# Side-chain swaps in a nanobody against ribonuclease P protein

The surface covered by this nanobody combined an exposed strand, neighbouring helices and several loops, with hydrophobic patches set among basic side chains. It belonged to the protein component of ribonuclease P from Chloroflexota. All structures and effects described here came from computation, and none was measured experimentally.

Target sequence: MLNRKFRLTRSNDFQRVKQKGTSFAHPIMILIKLPNPDPLLRIGISAGRTVGNAVLRNRAKRRMRASLKGFIPQLQIGWDLVFLARKPITDATYTELIGAEKQLLERAGLFKHENESSSG

Starting nanobody: EVQLVESGGGLVQPGRSLTLSCAASGFTFGTYIEGWYRQAPGKQRELVAAIFGGITYEADSVKGRFTISRDNAKNSIYLQMNSLRPEDTALYYCAKHRIYETPDTIIISLPYWGQGTQVTVSS

Residues are numbered sequentially along each chain, without an antibody numbering scheme. At the start, the binder's CDR3 ran alongside the target strand, with D104, I106 and I108 making backbone hydrogen bonds to target I45, I43 and L41, respectively. CDR1 and CDR2 covered the helical stretch from target K69 to Q74. Each mutant was built on, and compared with, the best sequence so far, called the working design.

## 1. I99V

The CDR3 swap I99V was expected to help greatly, and it entered the working design. Neither isoleucine nor the smaller valine made a steady contact with the target. Elsewhere, binder F52 gained contact with target I72 and P73, and binder H97 with target I77, while binder E101 lost its salt bridge to target R65. The benefit was probably indirect, with a smaller side chain letting the loops settle differently.

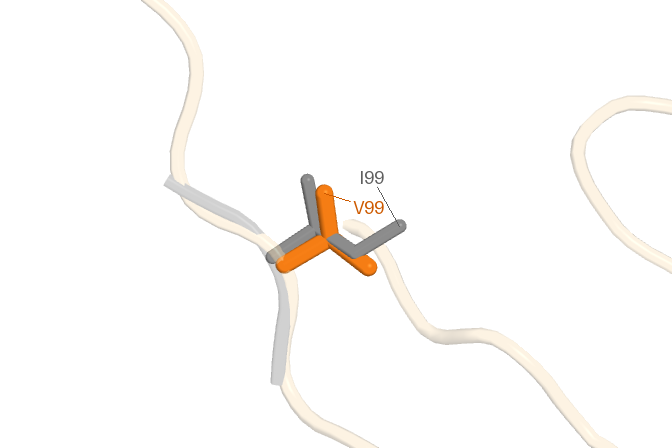
I99V is shown with the old side chain gray and the new one orange; target residues, blue in other close-ups, are too distant to appear. Each close-up shows one of several predicted models, with close polar atoms joined by dashes; the discussion ignores those that don't recur across predictions.

## 2. I33F/P103I

Combined, I33F/P103I was expected to hurt and was not kept. In CDR1, phenylalanine reached target I72 as well as P73. In CDR3, isoleucine retained proline's backbone hydrogen bond to target R65 and also touched target N58. However, the binder shifted, parting its F52 from target P73 and its H97 from target I77. Either swap could have been responsible.

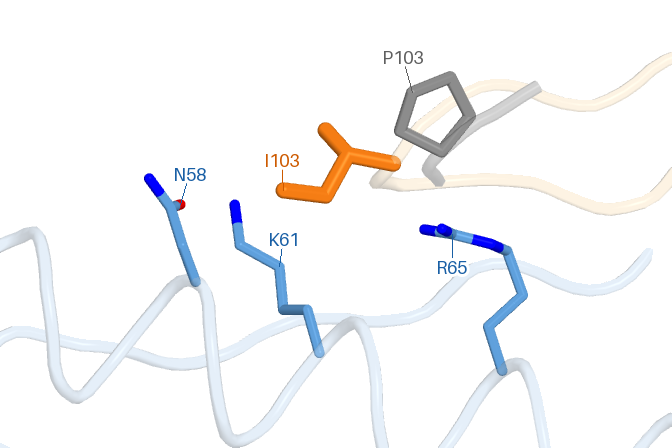
P103I is shown with target N58, K61 and R65.

## 3. Y57T

Y57T, in CDR2, was expected to make little difference, so tyrosine stayed. Threonine still rested against target Q74 and added a hydrogen bond to the backbone of target G70, while binder H97 lost touch with target I77. The aromatic ring seemed dispensable here.

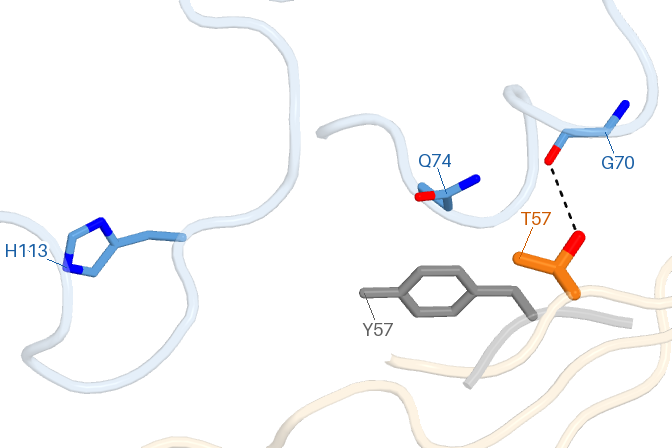
Y57T appears beside target G70, Q74 and H113.

## 4. Y57F/I106N

The pair Y57F/I106N was expected to hurt severely and was discarded. Binder Y57 had touched target Q74, and binder I106 had lain against target R65 and I72. The mutant could not be placed reliably, leaving its contacts unknown. A polar amide in a hydrophobic contact seemed a likelier cause than the loss of tyrosine's hydroxyl, but the swaps were not separated.

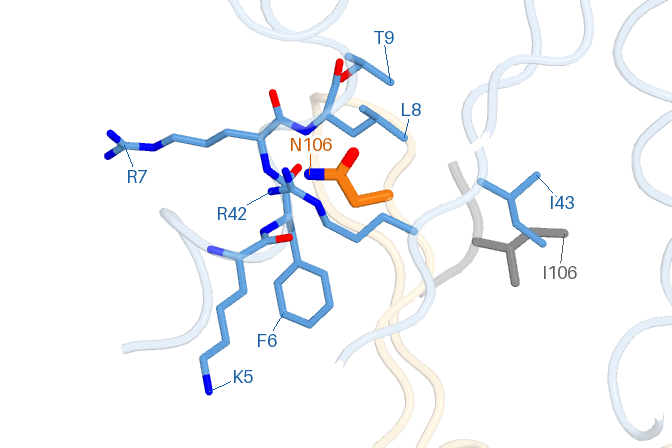
I106N is laid onto the earlier design's pose, with target residues including F6, T9, R42 and I43.

## 5. I108N

A single CDR3 swap, I108N, was expected to hurt badly, and isoleucine remained. It had nestled among target L41, I72 and I77, whereas asparagine yielded no trustworthy binding arrangement. Asparagine can form the same backbone bonds in principle, so its polar side chain was probably a poor match for this oily patch.

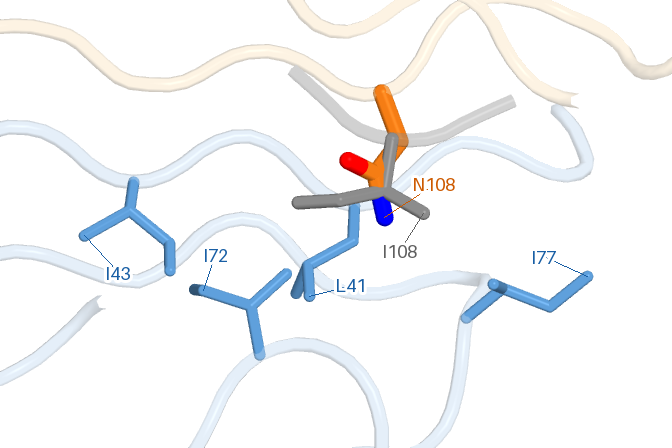
I108N is shown among target L41, I43, I72 and I77.

## 6. F52Y/E101Y

F52Y/E101Y was expected to hurt, leaving the working design unchanged. In CDR2, tyrosine preserved phenylalanine's contacts with target K69, I72 and P73. In CDR3, Y101 leaned on target R65 but lacked glutamate's salt bridge to target K69, and neighbouring binder Y100 left target F6. The cost could have come from the added hydroxyl at 52, the bulky ring at 101, or both.

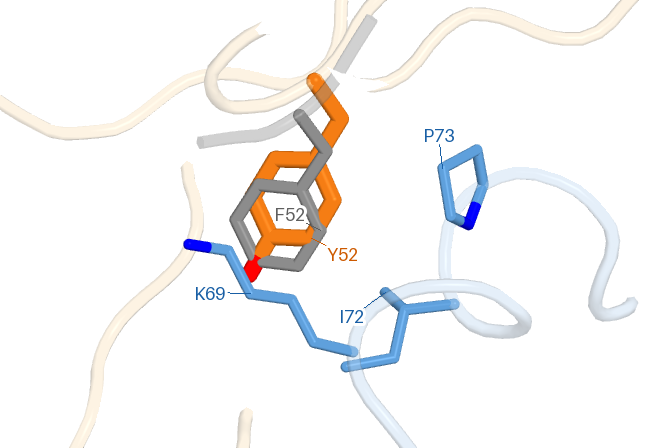
F52Y is drawn with target K69, I72 and P73.

## 7. I106P

Introducing proline with I106P was expected to hurt greatly, and the swap was dropped. Isoleucine had paired its backbone with target I43 and set its side chain against target R65 and I72. No dependable complex emerged for the mutant. Proline has no amide hydrogen to donate and restricts the backbone, so it plausibly disrupted the strand pairing.

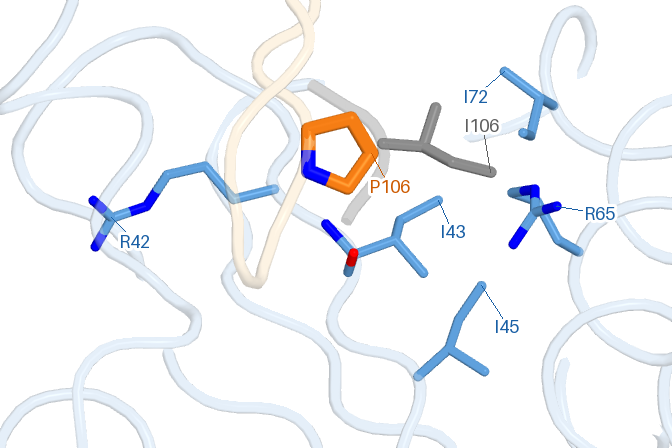
I106P is overlaid on the earlier design's pose, near target R42, I43, I45, R65 and I72.

## 8. I107Y

In the same CDR3 stretch, I107Y was expected to hurt severely and was not retained. Tyrosine touched target F6 and R42, as isoleucine had, but the binder moved. Despite some gains, including a salt bridge from E101 to target R65, binder F52, H97 and Y100 lost contact with target I72, I77 and F6, respectively. The larger ring may have fitted only at the expense of packing elsewhere.

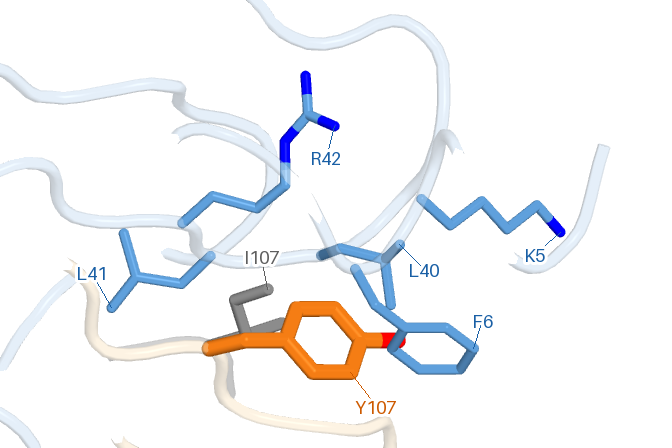
I107Y appears with target K5, F6, L40, L41 and R42.

## 9. F52M

The CDR2 swap F52M was expected to hurt, so phenylalanine stayed. Its ring had spanned target K69, I72 and P73, while methionine reached only K69. Binder A50 also lost contact with target P73. A flexible chain apparently covered this helical surface less well than a flat, nonpolar ring.

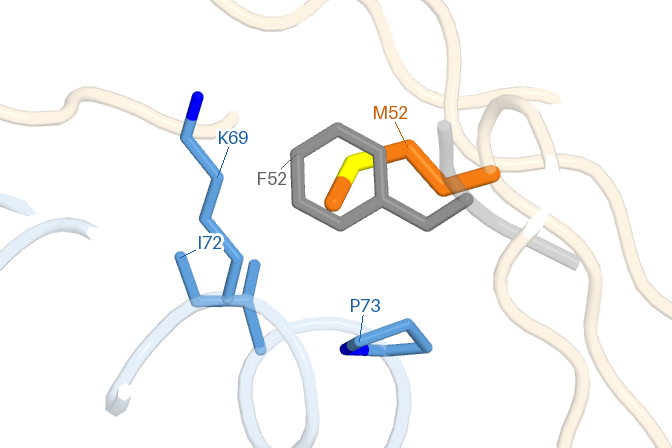
F52M is shown beside target K69, I72 and P73.

## 10. I55L

I55L was expected neither to help nor to hurt appreciably, and it was not adopted. This CDR2 position exchanged contact with target G70 for contact with the adjacent K69, suggesting that either branching pattern suited the site.

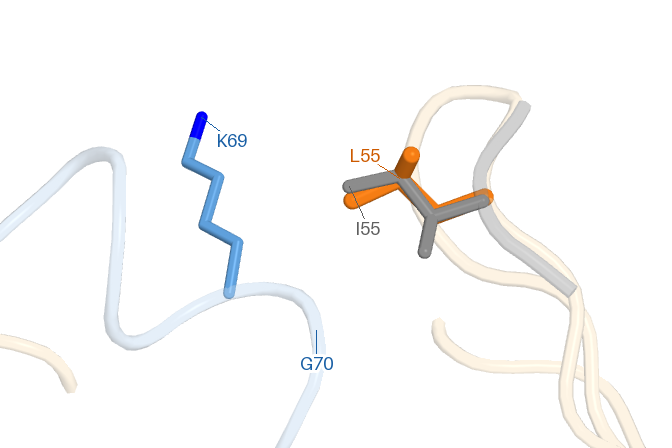
I55L is drawn next to target K69 and G70.

## 11. D104N

Little change was expected from D104N, and aspartate remained in CDR3. Asparagine preserved the backbone pairing with target I45 and replaced the salt bridge to target K61 with a hydrogen bond. A neutral polar partner seemed sufficient for that lysine.

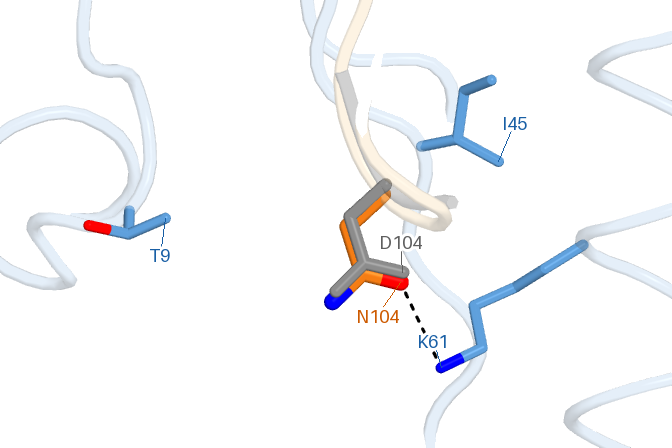
D104N appears with target T9, I45 and K61.

## 12. F52L/I107V

Shrinking two side chains with F52L/I107V was expected to hurt, and neither swap was kept. Leucine held on to target P73 but lost K69 and I72, whereas valine maintained isoleucine's contacts with target F6 and R42. Together with F52M, this pointed toward the missing ring, although a cost from valine could not be excluded.

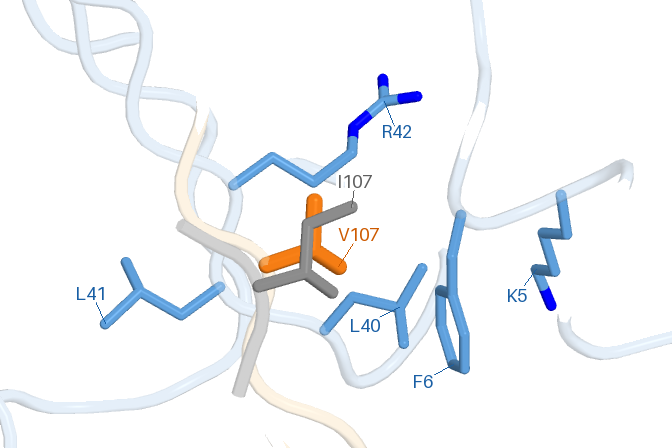
I107V is shown with target K5, F6, L40, L41 and R42.

## 13. L110A

Near the end of CDR3, L110A was expected to help, and it joined I99V in the working design. Leucine had simply rested against target P39. Alanine kept that contact and added a hydrogen bond between their backbones, although binder H97 drew away from target I77. Trimming the side chain probably let the main chain approach and extend its pairing with the target.

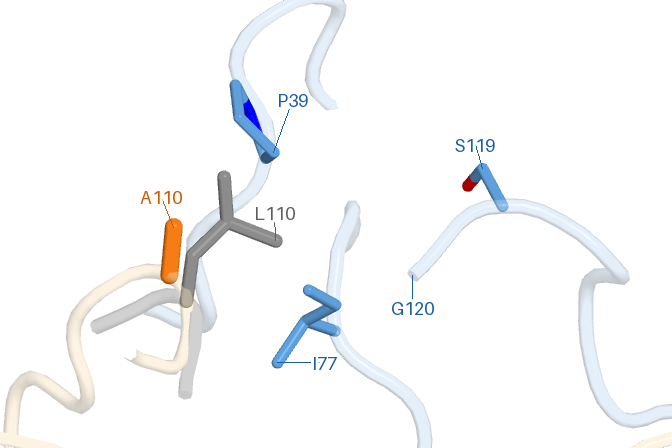
L110A is drawn with target P39, I77, S119 and G120.

## 14. I108Y

I108Y was expected to hurt and was set aside. Tyrosine retained the backbone bond to target L41 and the packing against L41 and I72. It also reached target I77 and hydrogen-bonded to the backbones of target I72 and L75, while binder F52 lost target P73. These mostly added contacts did not readily explain the outcome, though the ring may have crowded the site.

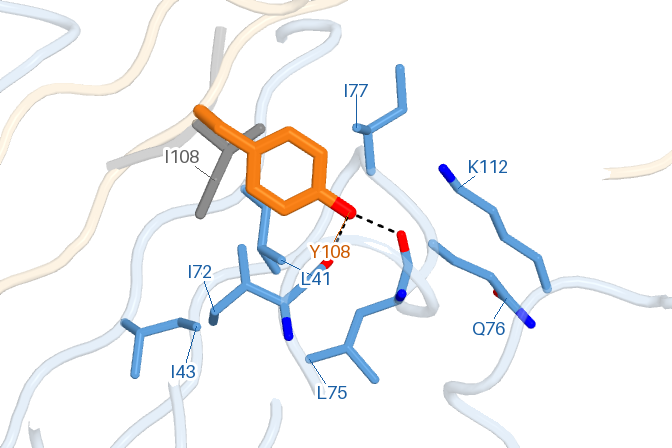
I108Y is shown among target residues including L41, I72, L75 and I77.

## 15. E101Q

Removing a CDR3 charge with E101Q was expected to be roughly neutral, so glutamate stayed. The salt bridge to target K69 gave way to a hydrogen bond and packing with target R65. Binder I55 also met target K69, and the backbone of binder T102 bonded to target R65. These interactions may have offset the lost charge pair.

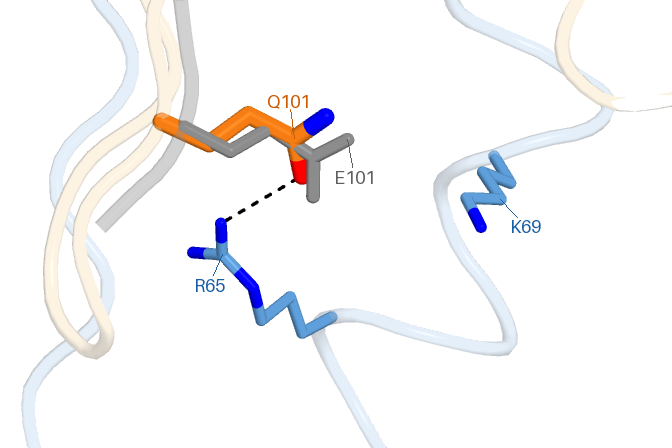
E101Q appears beside target R65 and K69.

## 16. H97Q/S109L

The CDR3 pair H97Q/S109L was expected to help, and both swaps were carried forward. Glutamine, like histidine, only grazed target I77 and K112. Serine had scarcely reached the target, but leucine settled against target F6 and L40. In the binder's framework, K43 and E46 gained contact with target N115, with E46 hydrogen-bonding to its backbone. The new hydrophobic packing was a plausible source of the gain, but neither swap was tested alone.

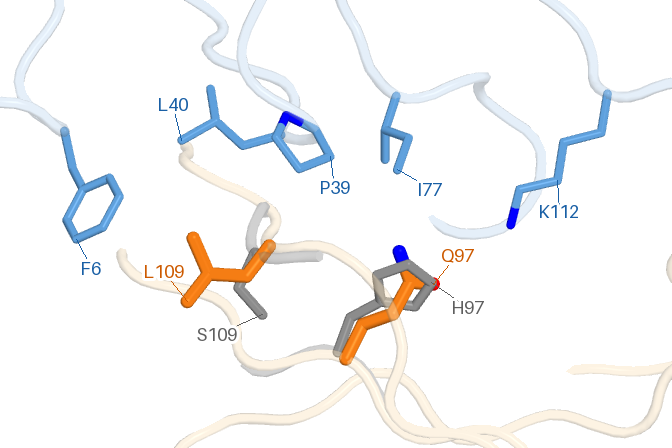
H97Q/S109L is shown with target F6, P39, L40, I77 and K112.

## 17. I106L

Exchanging isomers with I106L was expected to hurt, and isoleucine was retained. Leucine kept the backbone bond to target I43 and the contact with target R65, but its side chain met target I43 in place of I72. Binder E101 regained a salt bridge to target R65, while binder K43 and E46 lost target N115. Shape, as well as hydrophobicity, appeared to matter here.

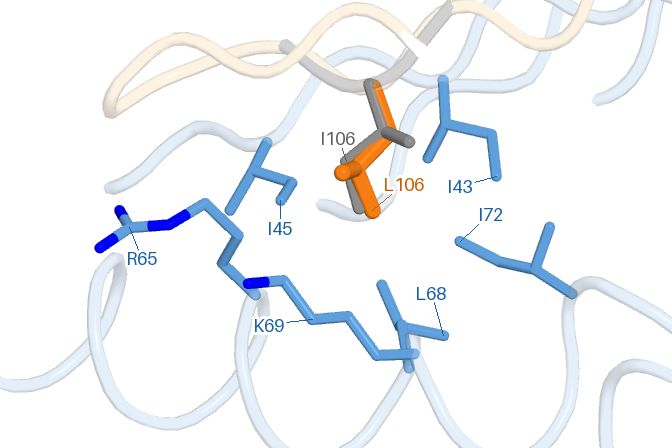
I106L is drawn among target I43, I45, R65, L68, K69 and I72.

## 18. A50R

In CDR2, A50R was expected to hurt greatly and was rejected. Arginine still touched target P73, as alanine had, but brought a positive charge close to target K112. Binder F52 lost target P73, and the framework's contacts with target N115 were reduced. Charge repulsion and added bulk probably both contributed.

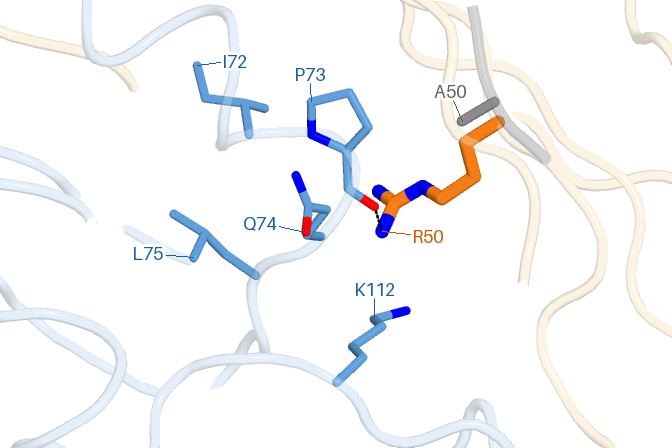
A50R appears with target I72, P73, Q74, L75 and K112.

## The resulting design

The best design overall carried H97Q/I99V/S109L/L110A. It was predicted to be far better than the starting nanobody, and its interface was modelled with confidence.

Final sequence: EVQLVESGGGLVQPGRSLTLSCAASGFTFGTYIEGWYRQAPGKQRELVAAIFGGITYEADSVKGRFTISRDNAKNSIYLQMNSLRPEDTALYYCAKQRVYETPDTIIILAPYWGQGTQVTVSS

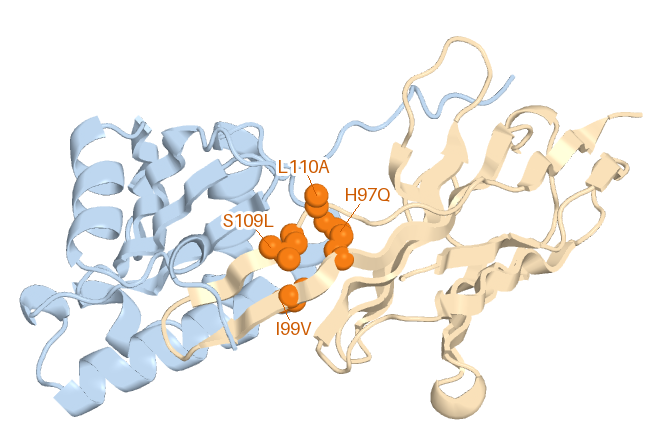
The final complex is shown with the target pale blue, the binder pale orange and the side chains changed by H97Q/I99V/S109L/L110A as orange spheres.

## What this target wants from a binder

The predictions favored a CDR3 that paired with the target's backbone, linking binder positions 104, 106, 108 and 110 to target I45, I43, L41 and P39. Isoleucine was preferred at binder 106 and 108, both against target I72, and suited 107, against target F6 and R42. Smaller side chains helped at binder 99 and 110, as valine and alanine. Leucine at 109, introduced with glutamine at 97, extended the hydrophobic cover over target F6 and L40.

On the helical surface, the models favored phenylalanine at binder 52, spanning target K69, I72 and P73, with a small alanine nearby at 50. Binder positions 55 and 57 tolerated leucine and threonine, and either acids or their amides served at 101 and 104, facing the target's basic residues.

The predictions argued against proline or leucine at binder 106, asparagine in the hydrophobic strand positions, tyrosine at 107 or 108, removal of the ring at 52, and a bulky positive side chain near target K112.